# Mutations at the interface of a nanobody and a RelE/ParE family toxin

Target, a type II toxin-antitoxin system RelE/ParE family toxin from Lactococcus hodotermopsidis (possibly one domain): MRMLVTDSFYEDYNGIIKFLIENNATQKYIAKVESEIKQALDSIEESPYGNPKIEDTPFRKKIRFKYITLYVIYDEFVRVARVFHEKEDWINELD

Starting nanobody (VHH): EVQLVESGGGVVQPGGSLRLSCVASRINYRRILMAWYRQTPGNQRDWLATIGLFGVTNYADSVKGRFTVSRDNAKNTVYLQMNSLRPEDTALYYCRDFGSNYWGQGTLVTVSS

Co-folded model of the target and the binder:
Amino acid sequence: MRMLVTDSFYEDYNGIIKFLIENNATQKYIAKVESEIKQALDSIEESPYGNPKIEDTPFRKKIRFKYITLYVIYDEFVRVARVFHEKEDWINELD
Amino acid sequence: EVQLVESGGGVVQPGGSLRLSCVASRINYRRILMAWYRQTPGNQRDWLATIGLFGVTNYADSVKGRFTVSRDNAKNTVYLQMNSLRPEDTALYYCRDFGSNYWGQGTLVTVSS
Repeated sequence: MRMLVTDSFYEDYNGIIKFLIENNATQKYIAKVESEIKQALDSIEESPYGNPKIEDTPFRKKIRFKYITLYVIYDEFVRVARVFHEKEDWINELD
Repeated sequence: EVQLVESGGGVVQPGGSLRLSCVASRINYRRILMAWYRQTPGNQRDWLATIGLFGVTNYADSVKGRFTVSRDNAKNTVYLQMNSLRPEDTALYYCRDFGSNYWGQGTLVTVSS
């Protein structure tokens, strides 16, 4: 299934890494976070129906490490919309 | 303020290769997520590839296996190696820093016999 990764997802990604740098995370930890976000994308592409839907929304969530990737399945493609740290108030970002 | 300058565009035959460069104006500037886009006349810019701070990459299906993005953080430079070029790859190529409001001016790639 074709996967479209949005600009909003990449803006979230950039913000996550910037936050880690600003809070003095180690290079090894930041590299792990980048790798885990990539692996979440790969998992969604391979098995888009393998993750739970968020009740009362079109979104599905893929949880990997400490990050939640939100995406929607359409007839011909998957749209990857956002990525958040698990402790962010990401439910308020779905509307 | 950071400026991005793309270079390496030119005219190449189908099946050929080019390597594009994207250089930031400040060497000590730390770019996190960088991307390559391309644009044909009358169309929006199309995303091609991203590269993270530690080299994690993602590619659009249209270029996967043919294009390779890389970076040299010491030179503050991001590269796009384009192989097996096709006429449909003819476009103006841009780099983007997701941490800034700027795009480069683009470098033109023409694939024709």

The site was largely helical. It included the target's acidic D7 and E11, a stretch running through Y10, Y13, N14, I17 and I21, and a surface extending from Q27 past E34 to K38 and L41. Residues are numbered sequentially along each chain, and all mutations were in the binder. All structures and outcomes described here were predicted by a model, and none was measured.

Each candidate was compared with the working design, the best so far, which changed only when a candidate improved on it.

## The CDR loops along the target helices

Mutation of V to Y at position 56 in CDR2 was strongly disfavored by the calculation. The valine had rested against target E34 and K38. The candidate could not be placed reliably, so its contacts offered no explanation.

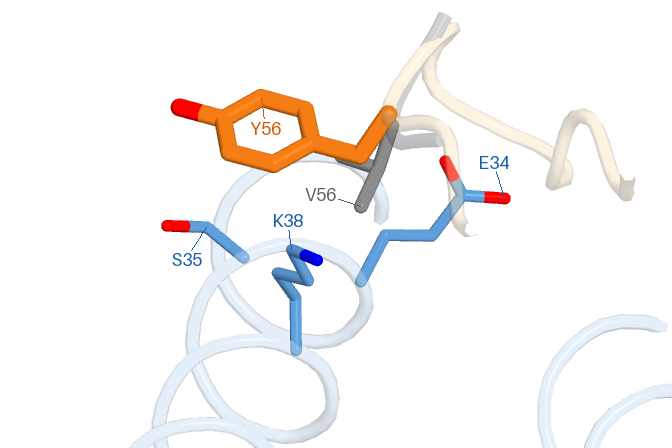
V to Y at position 56, overlaid on the earlier pose near target E34 and K38, with the old side chain gray, the new one orange and target residues blue. Throughout, dashed lines are the polar contacts of just the one model drawn; the description keeps to bonds found in a majority of the models.

Changing N to D at position 58, also in CDR2, was heavily disfavored. The asparagine had hydrogen-bonded to target K38. An acid might seem a natural partner for lysine, yet no dependable complex emerged, and the reason was unclear.

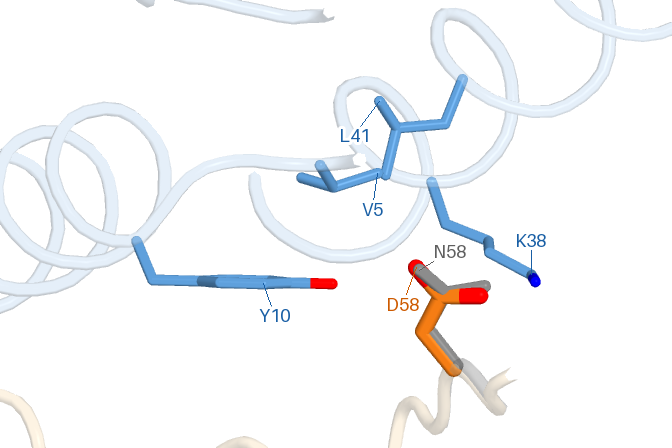
N to D at position 58, overlaid on the earlier pose near target Y10, K38 and L41.

A candidate combining L to A at position 33, T to S at 50 and G to P at 99 was strongly disfavored. Binder L33 had packed against target Y10, Y13 and N14, T50 had met Y10, and G99 had grazed N14. The new pose was uncertain. Smaller side chains may have left Y10 poorly covered, or proline may have constrained CDR3.

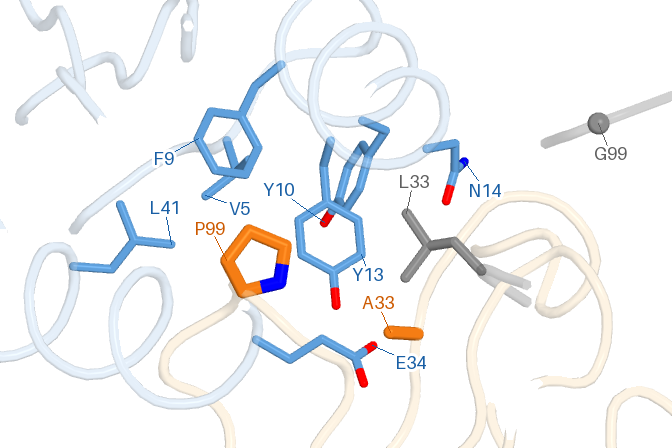
L to A at position 33 and G to P at 99, with target Y10, Y13 and N14.

## The acidic patch and the flanking loops

Replacing R with D at position 96 in CDR3 was sharply disfavored by the calculation. Arginine had formed salt bridges with target D7 and E11, and no credible pose remained without it. Aspartate presumably both removed that attraction and brought like charges together.

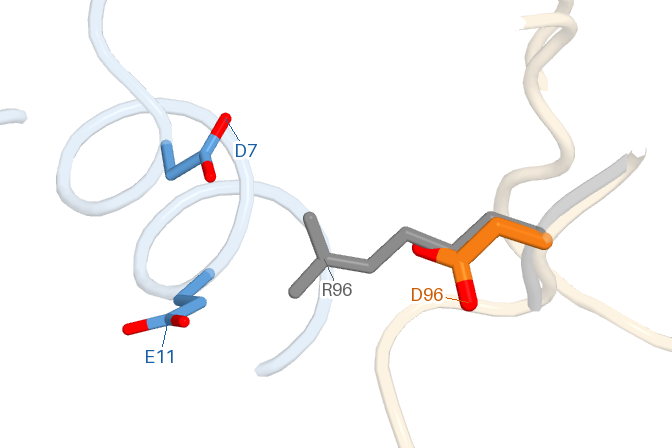
R to D at position 96, overlaid on the earlier pose beside target D7 and E11.

The calculation also strongly disfavored G to D at position 52. This CDR2 glycine had lain just within reach of target Y13 and E34. The candidate had no reliable placement, perhaps because a side chain crowded the spot and added negative charge beside E34.

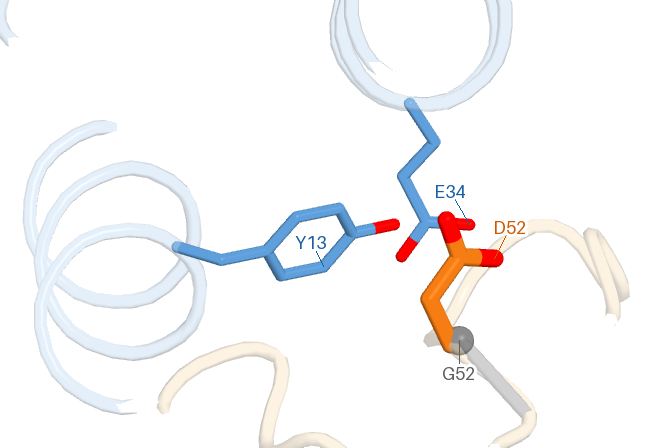
G to D at position 52, overlaid on the earlier pose near target Y13 and E34.

Mutation of R to I at position 31 in CDR1 was favored, and this candidate became the working design. Neither side chain made steady contact with the target, although binder G99 gained a backbone hydrogen bond to target N14. Any benefit was probably indirect, and the contacts did not establish its origin.

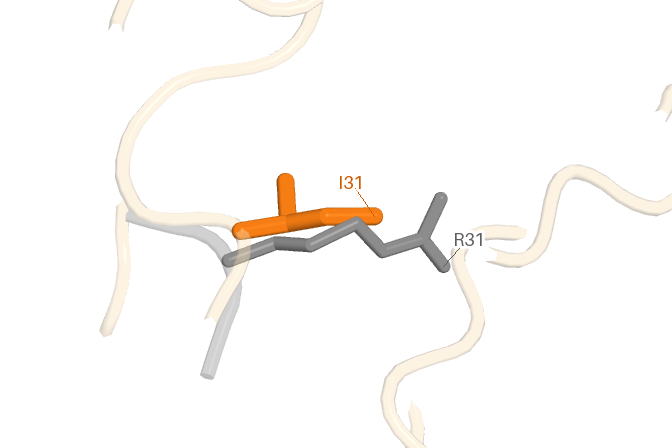
R to I at position 31, with no target residue close enough to be drawn.

With R changed to T at position 96, the candidate was heavily disfavored and its pose was unreliable. Threonine is short and neutral, so losing the salt bridges to target D7 and E11 appeared damaging even without added repulsion.

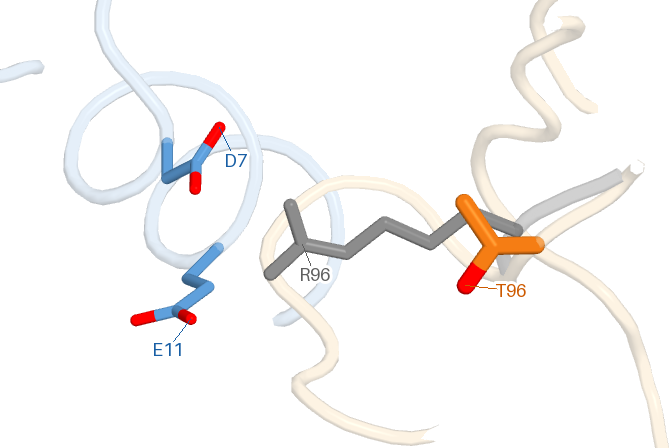
R to T at position 96, overlaid on the earlier pose beside target D7 and E11.

Together, R to G at position 30, I to L at 32 and V to T at 56 were strongly disfavored. Position 30 lost a glancing contact with target I21, which binder Y29 now packed against. Binder L32 kept target I17 and I21 but gave up N14 and K18, while T56 kept target K38 but lost E34. The thinner packing may have accounted for the result, though no single mutation could be blamed.

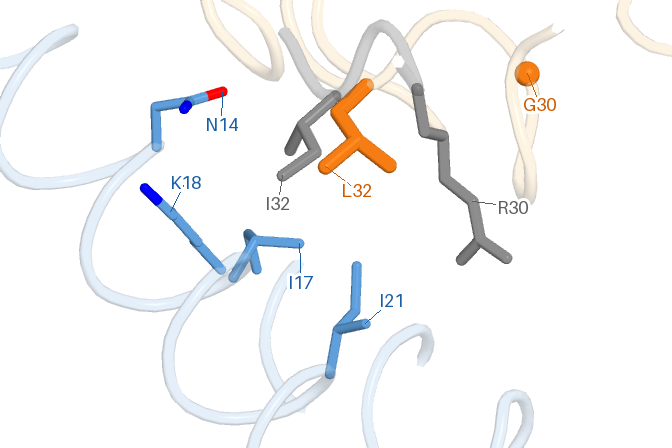
I to L at position 32 and R to G at 30, with target N14, I17, K18 and I21.

## The surface around target E34 and its neighbors

V to I at position 56 was strongly disfavored by the calculation. Valine's packing against target E34 and K38 gave way to an uncertain pose, leaving the cost of one added methylene group unexplained.

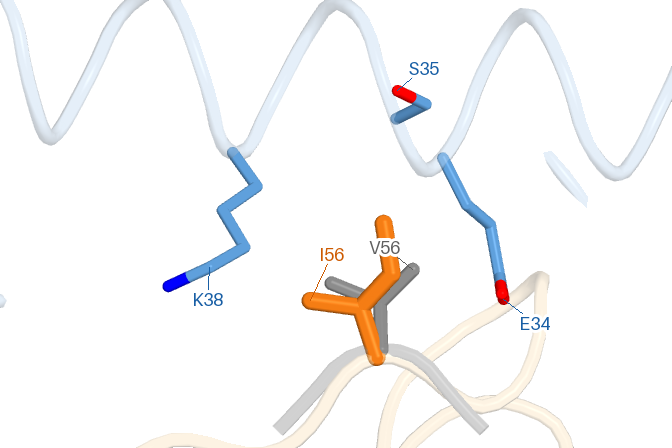
V to I at position 56, overlaid on the earlier pose near target E34 and K38.

The calculation disfavored L to F at position 53 in CDR2. The backbone hydrogen bond to target E34 persisted, and the ring added packing against target I21. An extra hydrophobic contact was therefore no guarantee of improvement, and the contacts did not reveal the cost.

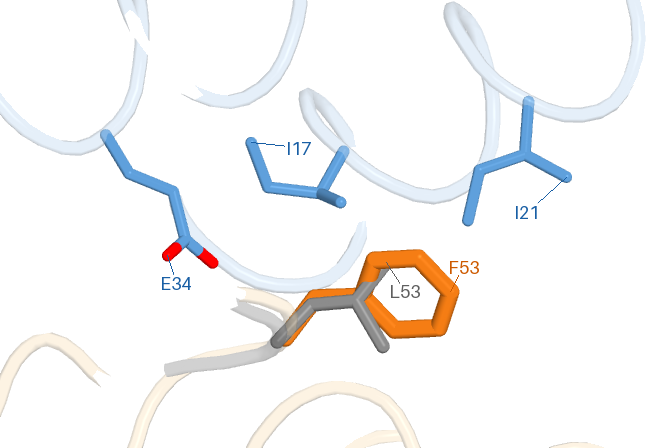
L to F at position 53, with target I17, I21 and E34.

Combining I to L at position 32, L to E at 33 and F to V at 54 was heavily disfavored. The original residues had covered the target from Y10 to I21, along with Q27, I30 and A31. No dependable pose was found. A charge beside the target's tyrosines or the loss of the ring could have contributed, but the effects were not separated.

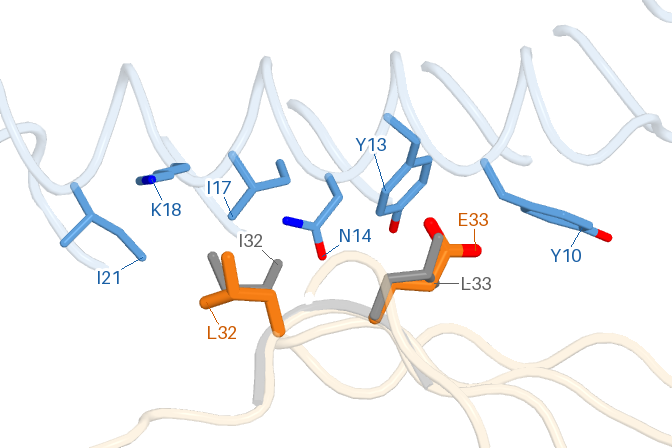
I to L at position 32 and L to E at 33, overlaid on the earlier pose near target Y10, Y13, N14, I17 and I21.

V to Y at position 56, now in a design carrying I31, was favored by the calculation and was carried forward. Where valine had reached only target E34 and K38, tyrosine also packed against Y10, Y13 and L41 and hydrogen-bonded to Y10. Binder G55 gained a backbone hydrogen bond to target E34. The ring plausibly filled space between the helices. The same mutation had been strongly disfavored with R31 present, so its predicted value depended on the background, for reasons the contacts did not show.

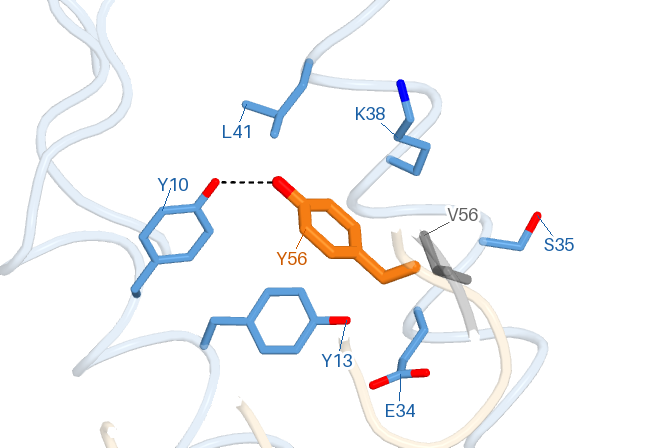
V to Y at position 56, with target Y10, Y13, E34, K38 and L41.

## The charged and aromatic contacts

Mutation of R to I at position 96 was strongly disfavored, with no reliable complex. A hydrocarbon side chain cannot replace salt bridges to target D7 and E11. Acidic, polar and hydrophobic replacements had all fared poorly, suggesting a need for arginine's charge and reach.

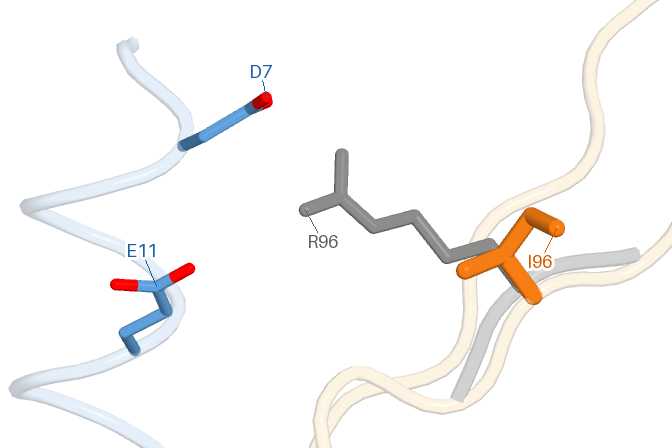
R to I at position 96, overlaid on the earlier pose beside target D7 and E11.

The calculation sharply disfavored F to L at position 54. Phenylalanine had lain against target Q27, I30 and A31, with its backbone hydrogen-bonded to E34. The leucine candidate could not be placed with confidence, suggesting that this patch needed a broad, flat ring more than hydrophobicity alone.

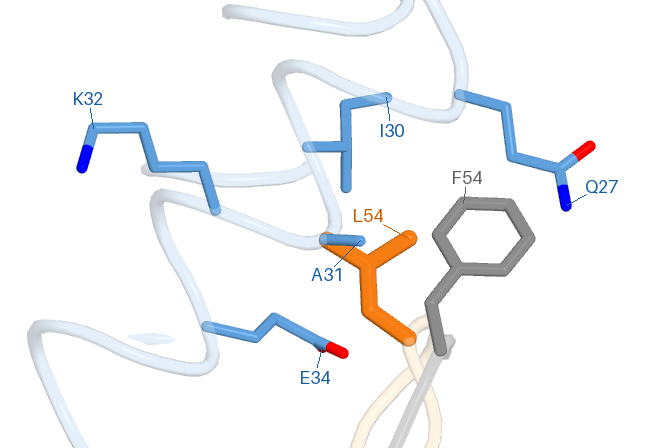
F to L at position 54, overlaid on the earlier pose near target Q27, I30, A31 and E34.

G to V at position 52 was disfavored. Valine packed against target Y13 and E34, which glycine had only brushed. However, binder L33 lost its packing on target N14, and Y56 lost both its packing and its hydrogen bond with target Y10. As with aspartate, a side chain here seemed to disturb the surrounding fit.

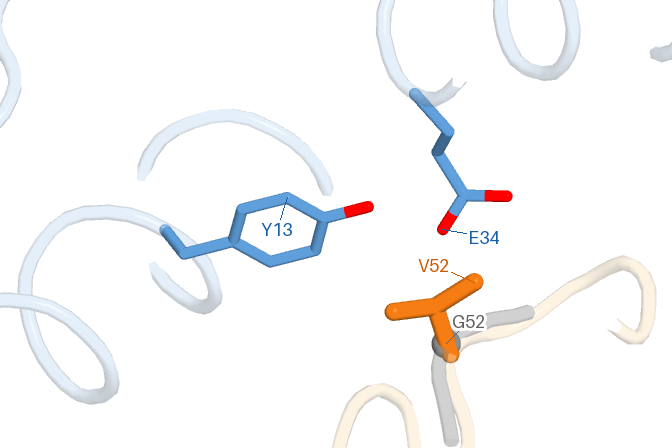
G to V at position 52, with target Y13 and E34.

The combination of L to I at position 33, F to Y at 54 and Y to F at 56 was favored by the calculation and became the working design. All three positions kept their packing partners, although the hydrogen bonds from backbone 33 to target N14 and from side chain 56 to target Y10 disappeared. Binder R96 gained packing on target D7, while F98 lost it on N14. Preserved shape may have mattered more than those hydrogen bonds, but no mutation could be credited individually.

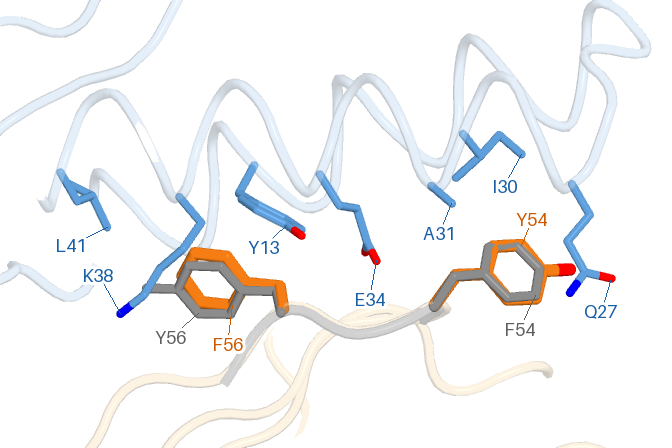
Y to F at position 56 and F to Y at 54, with target Y13, Q27, I30, A31, E34, K38 and L41.

## The resulting interface

The best design overall carried I31, I33, Y54 and F56. It was strongly favored over the starting nanobody, and its interface was predicted with confidence.

Final sequence: EVQLVESGGGVVQPGGSLRLSCVASRINYRIIIMAWYRQTPGNQRDWLATIGLYGFTNYADSVKGRFTVSRDNAKNTVYLQMNSLRPEDTALYYCRDFGSNYWGQGTLVTVSS

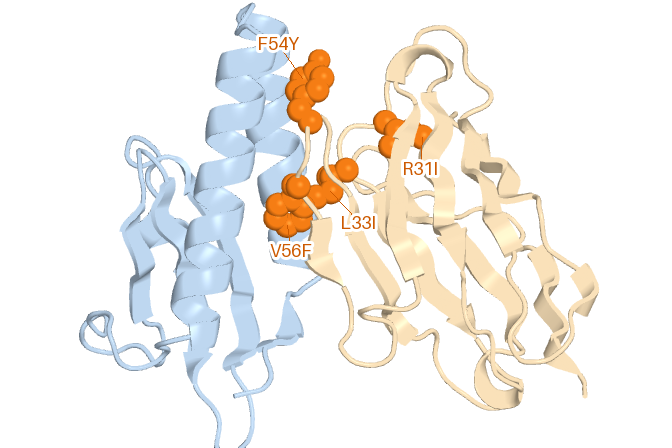
The final complex, with the target pale blue, the binder pale orange and side chains that differ from the start shown as orange spheres.

The predictions favored arginine at binder position 96, facing target D7 and E11, and aromatic rings in CDR2: one at 54 against target Q27, I30 and A31, and, with I31 present, one at 56 among target Y10, Y13, E34, K38 and L41. Branched hydrophobic residues at 32 and 33 covered the target from Y10 to I21. Binder T50, N58 and F98 also met target Y10, while the CDR2 backbone hydrogen-bonded to target E34 and K38.

The calculations argued against removing the positive charge at 96, replacing the ring at 54 with leucine, or placing aspartate at 58, phenylalanine at 53 or isoleucine at 56. They favored keeping glycine at 52, where added bulk appeared to cost neighboring contacts.